# Swapping side chains on a minibinder for a putative Se/S carrier protein-like domain

The target is a putative Se/S carrier protein-like domain-containing protein from a Coriobacteriales bacterium.

Target sequence: MTNFYVLFESHTYGMALYRYCRDRNICVRISPTPRAASVCCGMSLLVSPEDIEAVRKCIEESGIAVLKVVELPQQINPKRDIYC

Starting binder sequence: SRERREIRRMVREARRAARRYMRAMEAGASEEEIAEAEEEFAVALFELLEKLSRLGAISRAALRRLALLAQRIVYDDDREAYREFMRLLRRLEQ

Nothing here is measured: the structures are computed, and each change in binding is a prediction model's rating of a mutant's interface.

## Ala35→Ser

The binder's Ala35, in its second helix, rests against the target's Tyr83 and makes a backbone hydrogen bond to the target's Arg29. What happens when it gains a hydroxyl group?

The mutant scores above the starting design and becomes the template, the design on which further swaps are made. Ser35 keeps the backbone bond and adds two hydrogen bonds, one to the target's Arg29 and one to the backbone of its Arg80. It now leans on Arg80 instead of Tyr83. Serine probably suits this spot because it offers a polar group while taking little extra room.

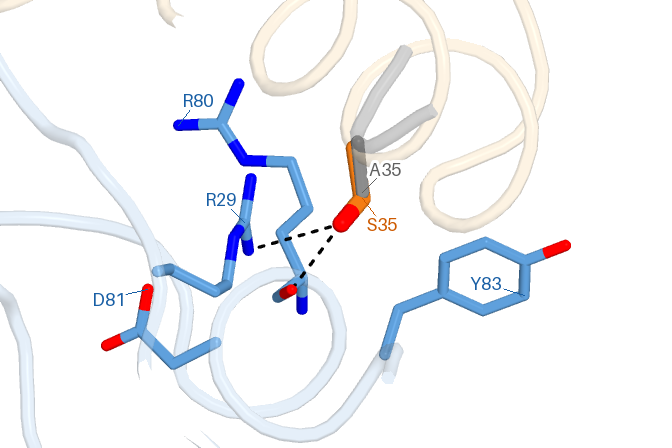
Ala35→Ser, with the old side chain in gray, the new one in orange and the target's Arg29, Arg80, Asp81 and Tyr83 in blue. Here and below, any dashes link polar atoms that lie close in one sampled model; the text goes by what most predictions agree on, which may be fewer bonds.

## Glu31→Asp

One turn earlier on that helix, the binder's Glu31 lies against the target's Lys79. Does it matter if this acid is one carbon shorter?

The mutant scores about level with the template, which stays as it is. Asp31 still touches the target's Lys79. With both the charge and the contact preserved, the exact length seems to matter little.

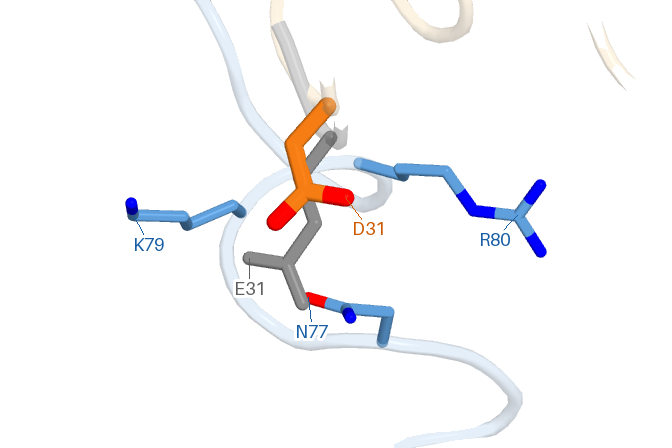
Glu31→Asp beside the target's Asn77, Lys79 and Arg80.

## Ser35→Glu

The binder's Ser35 hydrogen-bonds to the target's Arg29 and to the backbone of its Arg80. How does a glutamate fare near these two arginines?

It scores below the template, so serine stays. Glu35 touches the target's Arg80, but all the hydrogen bonds at this position disappear and no salt bridge replaces them. The longer side chain probably cannot fit the close geometry available to serine. Opposite charges need a suitable arrangement before they can pair.

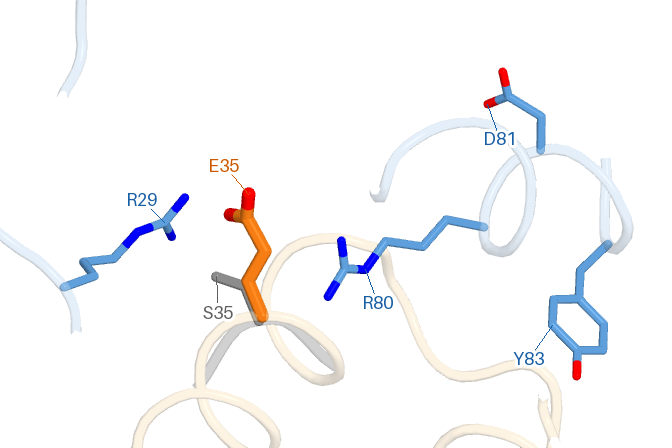
Ser35→Glu among the target's Arg29, Arg80, Asp81 and Tyr83.

## Leu49→Phe

Farther along the second helix, the binder's Leu49 sits against the target's His11. What does an aromatic ring do here?

This mutant falls below the template and is set aside. Phe49 keeps the contact with His11 and also reaches the target's Met43, but its neighbors rearrange. The binder's Phe46 leaves the target's Pro32 and Gly42 for Gly14 and Met15, while the binder's Glu50 exchanges its salt bridge to the target's Arg19 for a hydrogen bond to Thr12. The added bulk seems to unseat Phe46, at a cost the new contacts do not repay.

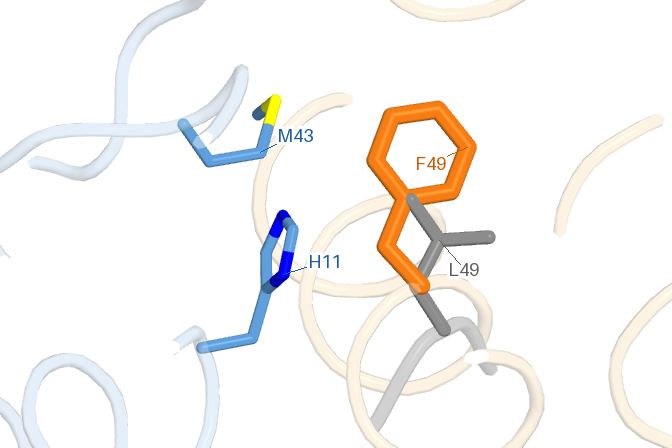
Leu49→Phe next to the target's His11 and Met43.

## Glu39→Asp

The binder's Glu39, midway along the second helix, forms a salt bridge with the target's Arg22 and lies alongside its Arg29. What follows from shortening this acid?

The score comes in below the template's, and the swap is dropped. Asp39 pairs with the target's Arg29 instead of Arg22. The binder's Phe46 again slips from Pro32 and Gly42 toward Gly14 and Met15 on the target, and the binder's Glu50 loses touch with Met15. A shorter side chain may draw the helix into a less favorable position, with effects two or three turns away.

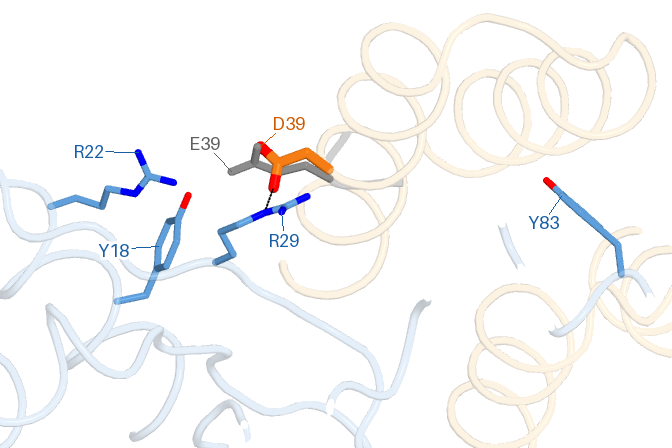
Glu39→Asp with the target's Tyr18, Arg22, Arg29 and Tyr83.

## Glu50→Ile

In the template, the binder's Glu50 touches the target's Met15 and forms a salt bridge with its Arg19. Can a branched hydrocarbon do this job?

Isoleucine scores below glutamate and is not kept. Ile50 contacts the target's His11 and Thr12, giving up both former partners. The binder's Glu47 takes over the bridge to Arg19, and its Glu38 and Glu39 gain hydrogen bonds to the target's Ser31 and Tyr18. Those gains leave the decline only partly explained, but this position may prefer a flexible side chain with a polar tip.

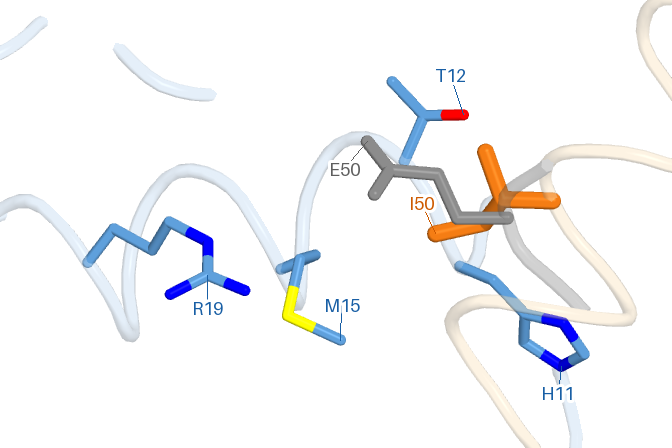
Glu50→Ile near the target's His11, Thr12, Met15 and Arg19.

## Val43→Leu

The binder's Val43, also in the second helix, only grazes the target's Tyr18 and Ile30. What difference does one more carbon make?

The score hardly moves, and the template keeps valine. Leu43 does settle against both target residues, while the binder's Glu38 loses its salt bridge to the target's Arg80. The two changes may offset each other, or neither may count for much.

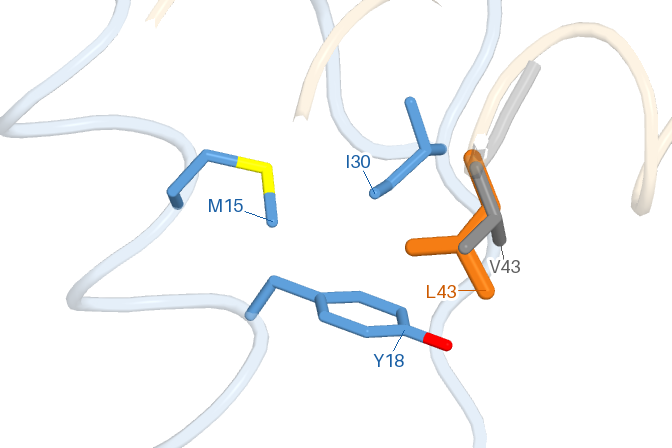
Val43→Leu facing the target's Met15, Tyr18 and Ile30.

## Ala67→Pro

On the binder's third helix, Ala67 sits against the target's Gly42. How does the interface respond to proline?

The mutant lands below the template, so alanine remains. Pro67 still touches Gly42, but the binder's Phe46 loses the target's His11 and Pro32, and the binder's Leu49 also loses His11. Proline has no backbone NH to donate within a helix, and its ring restricts the chain. It plausibly alters how the two binder helices meet the target.

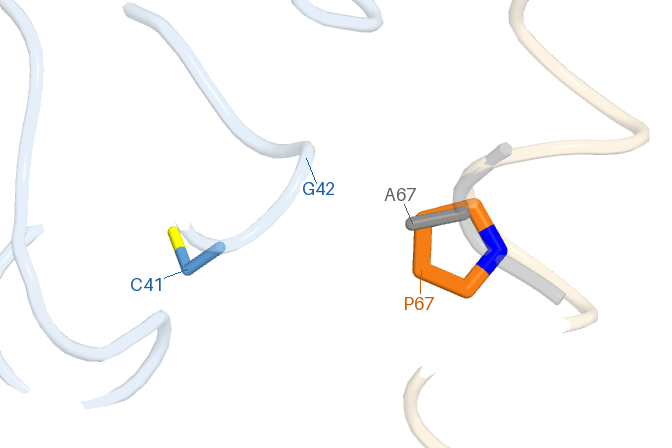
Ala67→Pro by the target's Cys41 and Gly42.

## Glu38→Asp

Back on the second helix, the binder's Glu38 forms a salt bridge with the target's Arg80. What happens with aspartate in its place?

The two designs score about the same, and the template is unchanged. Asp38 bridges to both Arg80 and Arg29 on the target. Either acid can evidently find a partner here, and the additional charge pair brings no clear predicted benefit.

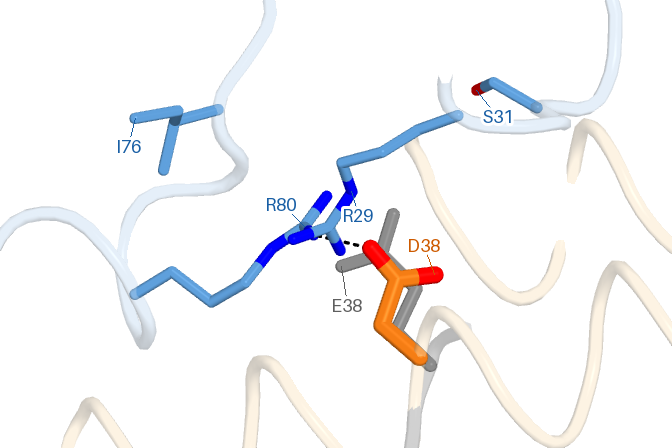
Glu38→Asp with the target's Arg29, Ser31, Ile76 and Arg80.

## Leu49→Ala

The binder's Leu49 has the target's His11 as its one partner. What if its side chain is trimmed to a methyl group?

Alanine scores below leucine and is not carried forward. Ala49 still touches the target's His11, which now hydrogen-bonds to the binder's Ser53 and to the backbone of binder residues 49 and 50. However, it no longer contacts the binder's Phe46. Together with the phenylalanine result, this suggests that leucine is the size that lets Phe46 keep all its partners.

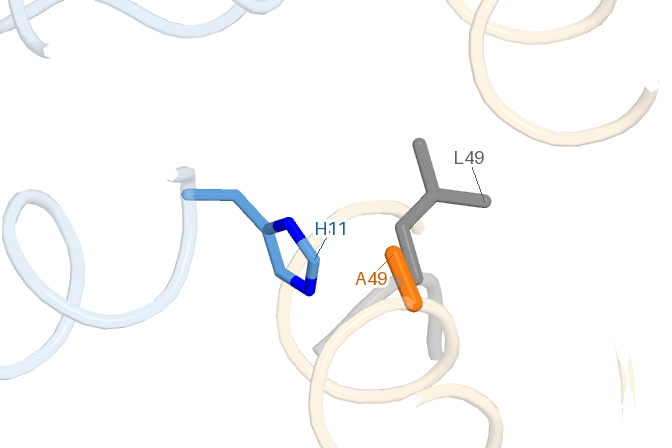
Leu49→Ala beside the target's His11.

## Glu31→Lys

The binder's Glu31 touches the target's Lys79, close to Arg80. What does reversing its charge do?

The reversal scores below the template and is discarded. Lys31 keeps the contact with Lys79 and extends to the target's Ile82, which the binder's Ser35 now touches too. The binder's Glu38 loses its bridge to the target's Arg80. Since aspartate is tolerated here, a likely explanation is that this positively charged target loop prefers an acidic neighbor.

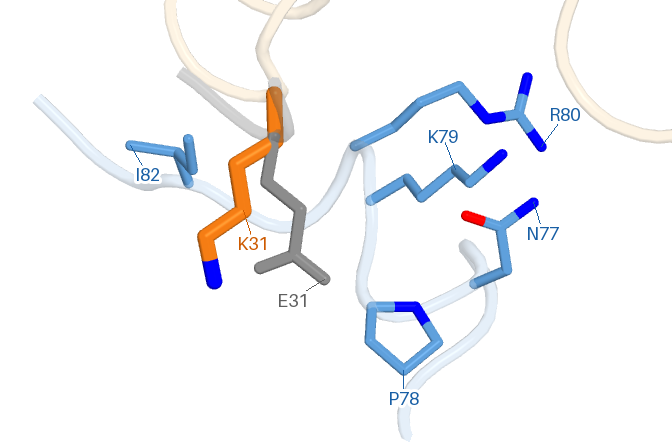
Glu31→Lys along the target's Asn77, Pro78, Lys79, Arg80 and Ile82.

## Arg72→Leu

In the third helix, the binder's Arg72 lies near the target's Arg35, placing two positive charges close together. How does an uncharged leucine compare?

It scores below the arginine, which stays. Leu72 makes only a glancing contact with the target's Arg35, and the binder's Leu63 gains a contact with the target's His11. These contacts do not explain the decline. Removing an apparent repulsion does not necessarily improve predicted binding.

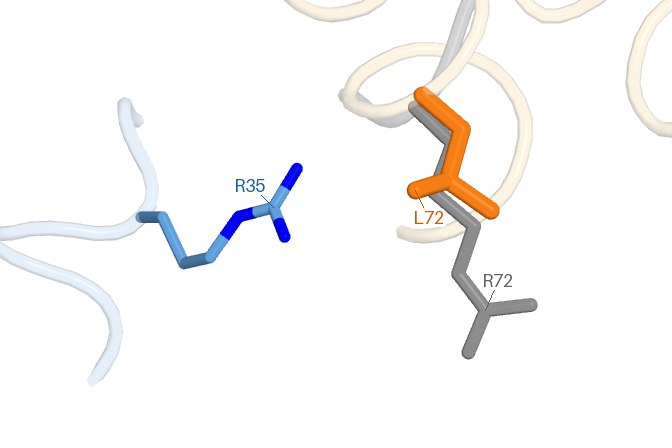
Arg72→Leu near the target's Arg35.

## Gln71→Leu

Next door, the binder's Gln71 hydrogen-bonds to the backbone of the target's Thr33 and rests against its Arg35. Can a nonpolar side chain of similar size stand in?

The mutant scores far below the template and is dropped. The model cannot place this binder on the target with any confidence, so there are no reliable new contacts to describe. Leucine cannot make glutamine's side-chain hydrogen bond, which suggests that this bond helps anchor the third helix to the target's loop.

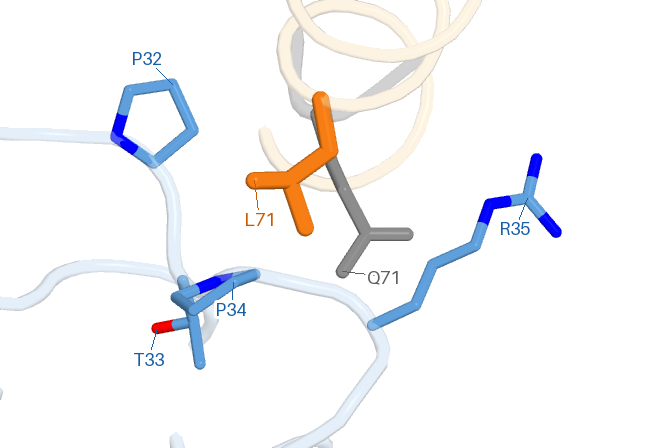
Gln71→Leu, laid onto the template's pose, with the target's Pro32, Thr33, Pro34 and Arg35.

## Glu31→Tyr

The template still has Glu31 against the target's Lys79. What about a large, neutral aromatic side chain there?

Tyrosine puts the score far below the template's, and glutamate stays. Like lysine, Tyr31 touches the target's Lys79 and Ile82. At the other end of the helix, the binder's Phe46 and Leu49 stop nestling against the target's His11, which instead hydrogen-bonds to the backbone of binder residues 49 and 50. Losing the acid and adding bulk may together shift the whole helix. A missing charge alone would not explain why tyrosine fares worse than lysine.

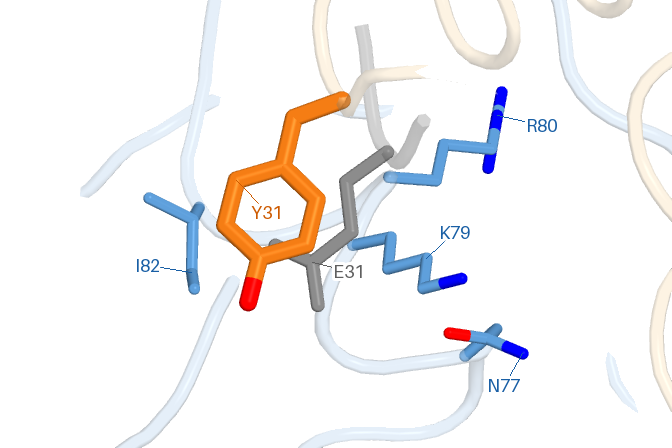
Glu31→Tyr with the target's Asn77, Lys79, Arg80 and Ile82.

## Ala42→Gly

In the middle of the second helix, the binder's Ala42 sits against the target's Ile30. How much does a single methyl group matter?

Without it, the mutant scores far below the template, so the swap is rejected. Gly42 in the binder only brushes the target's Ile30 and Met43. The binder's Glu50 loses its bridge to the target's Arg19, although the binder's Glu39 gains a hydrogen bond to Tyr18. Glycine probably leaves a gap in the nonpolar center of the interface, and it also tends to destabilize helices.

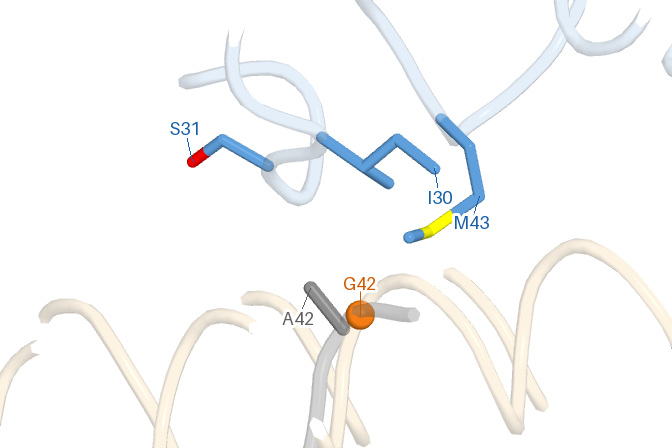
Ala42→Gly opposite the target's Ile30, Ser31 and Met43.

## Glu39→Gln

The binder's Glu39 bridges to the target's Arg22 and lies along its Arg29. What happens if the length is kept and the charge removed?

This mutant scores above the template and takes its place, carrying Ser35 and Gln39 forward. Gln39 gives up the salt bridge, stays against Arg29 and hydrogen-bonds to the backbone of the target's Tyr83. The binder's Glu31 gains a bridge to the target's Arg80 as the binder's Glu38 loses its own. The binder's Glu50 gains a hydrogen bond to the target's Thr12, and the binder's Ser35 loses its bonds to Arg29.

With so much rearranging, the cause is uncertain. Set beside the aspartate result, it suggests that reach matters more than charge here, and that an amide, able to donate as well as accept hydrogen bonds, suits the target's backbone.

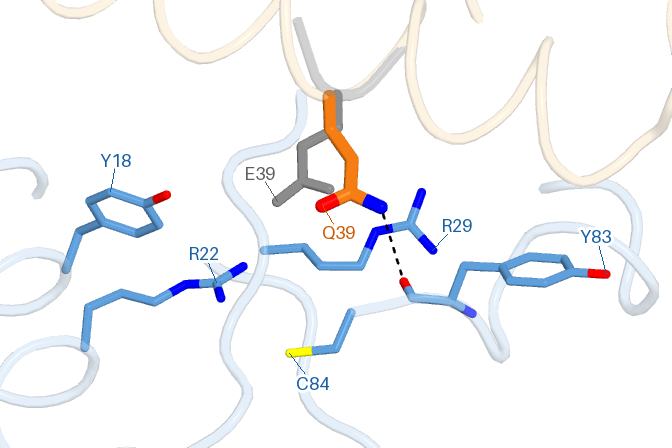
Glu39→Gln among the target's Tyr18, Arg22, Arg29, Tyr83 and Cys84.

## Leu49→Phe with Gln39 in place

In the new template, the binder's Leu49 still touches the target's His11. Does phenylalanine behave differently in this setting?

It scores far below the template and is again left behind. Phe49 contacts the target's His11 and Met43, and the binder's Phe46 once more loses the target's Pro32 and Gly42. The binder's Gln39 moves its hydrogen bond from the backbone of the target's Tyr83 to that of Ile30, while the binder's Ser35 and Glu38 pick up the target's Arg29. Seeing Phe46 displaced in both settings strengthens the inference that the ring crowds this region.

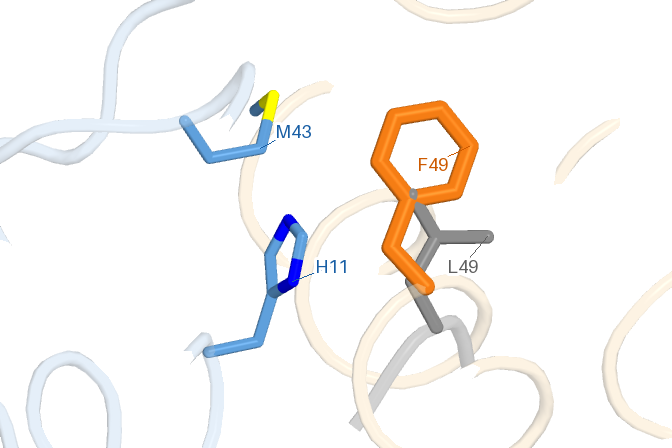
Leu49→Phe in the Gln39 template, with the target's His11 and Met43.

## Leu49→Tyr

Tyrosine offers a ring with a hydroxyl where the binder's Leu49 meets the target's His11. How does that combination fare?

The score is far below the template's, and leucine stays. Tyr49 touches His11, but on the binder's third helix Ala67 parts from the target's Gly42 and Ala70 from its Pro32. The binder's Gln39 also loses its bond to the target's Tyr83. The ring may wedge the third helix away, a loss that new contacts near the target's Arg29 and Arg80 apparently cannot offset.

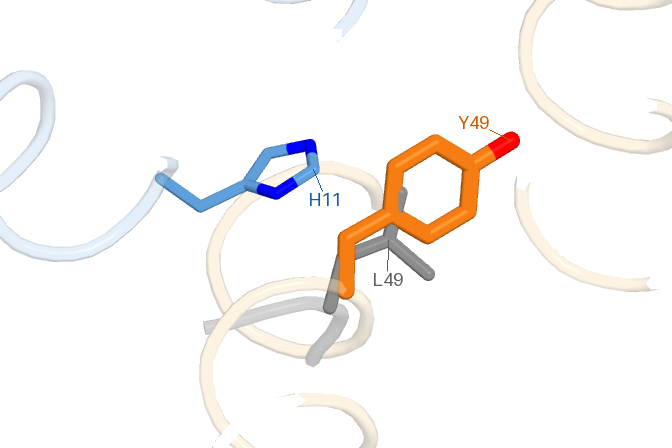
Leu49→Tyr next to the target's His11.

## The resulting design

The best design overall is Ala35→Ser + Glu39→Gln. It scores far above the starting binder, and its interface is predicted with confidence.

Final binder sequence: SRERREIRRMVREARRAARRYMRAMEAGASEEEISEAEQEFAVALFELLEKLSRLGAISRAALRRLALLAQRIVYDDDREAYREFMRLLRRLEQ

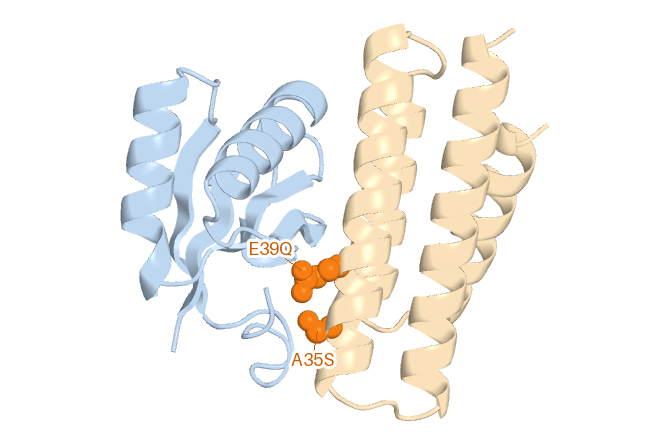
The final complex, with the target in pale blue, the binder in pale orange and the side chains of Ser35 and Gln39 as orange spheres.

## What does this target want from a binder?

The predictions favor a closely fitted nonpolar center. The binder's Phe46 contacts the target's His11, Ile30, Pro32, Gly42 and Met43, and many of the lower-scoring mutants disturb it. Around it, the binder does best with alanine at 42, leucine at 49 and alanine at 67.

At the edges, the predictions favor side chains that hydrogen-bond to the target's backbone: the binder's Ser35 to Arg80, its Gln39 to Tyr83 and its Gln71 to Thr33. The binder's Tyr75 bonds to the target's Ser31 and Pro32, and its Asp76 pairs with the target's Arg35. Like Phe46, these two are never swapped, so their importance is inferred from contacts alone.

An acid is favored at binder position 31, facing the target's Lys79 and Arg80, and glutamate is preferred to isoleucine at 50. Either acid serves at 38, and valine or leucine at 43. The predictions argue against aromatic rings or alanine at 49, glycine at 42, proline at 67, leucine at 71 or 72, and lysine or tyrosine at 31. Although the target presents many arginines, they also disfavor glutamate at 35 and aspartate at 39, where neutral polar side chains of suitable length score best.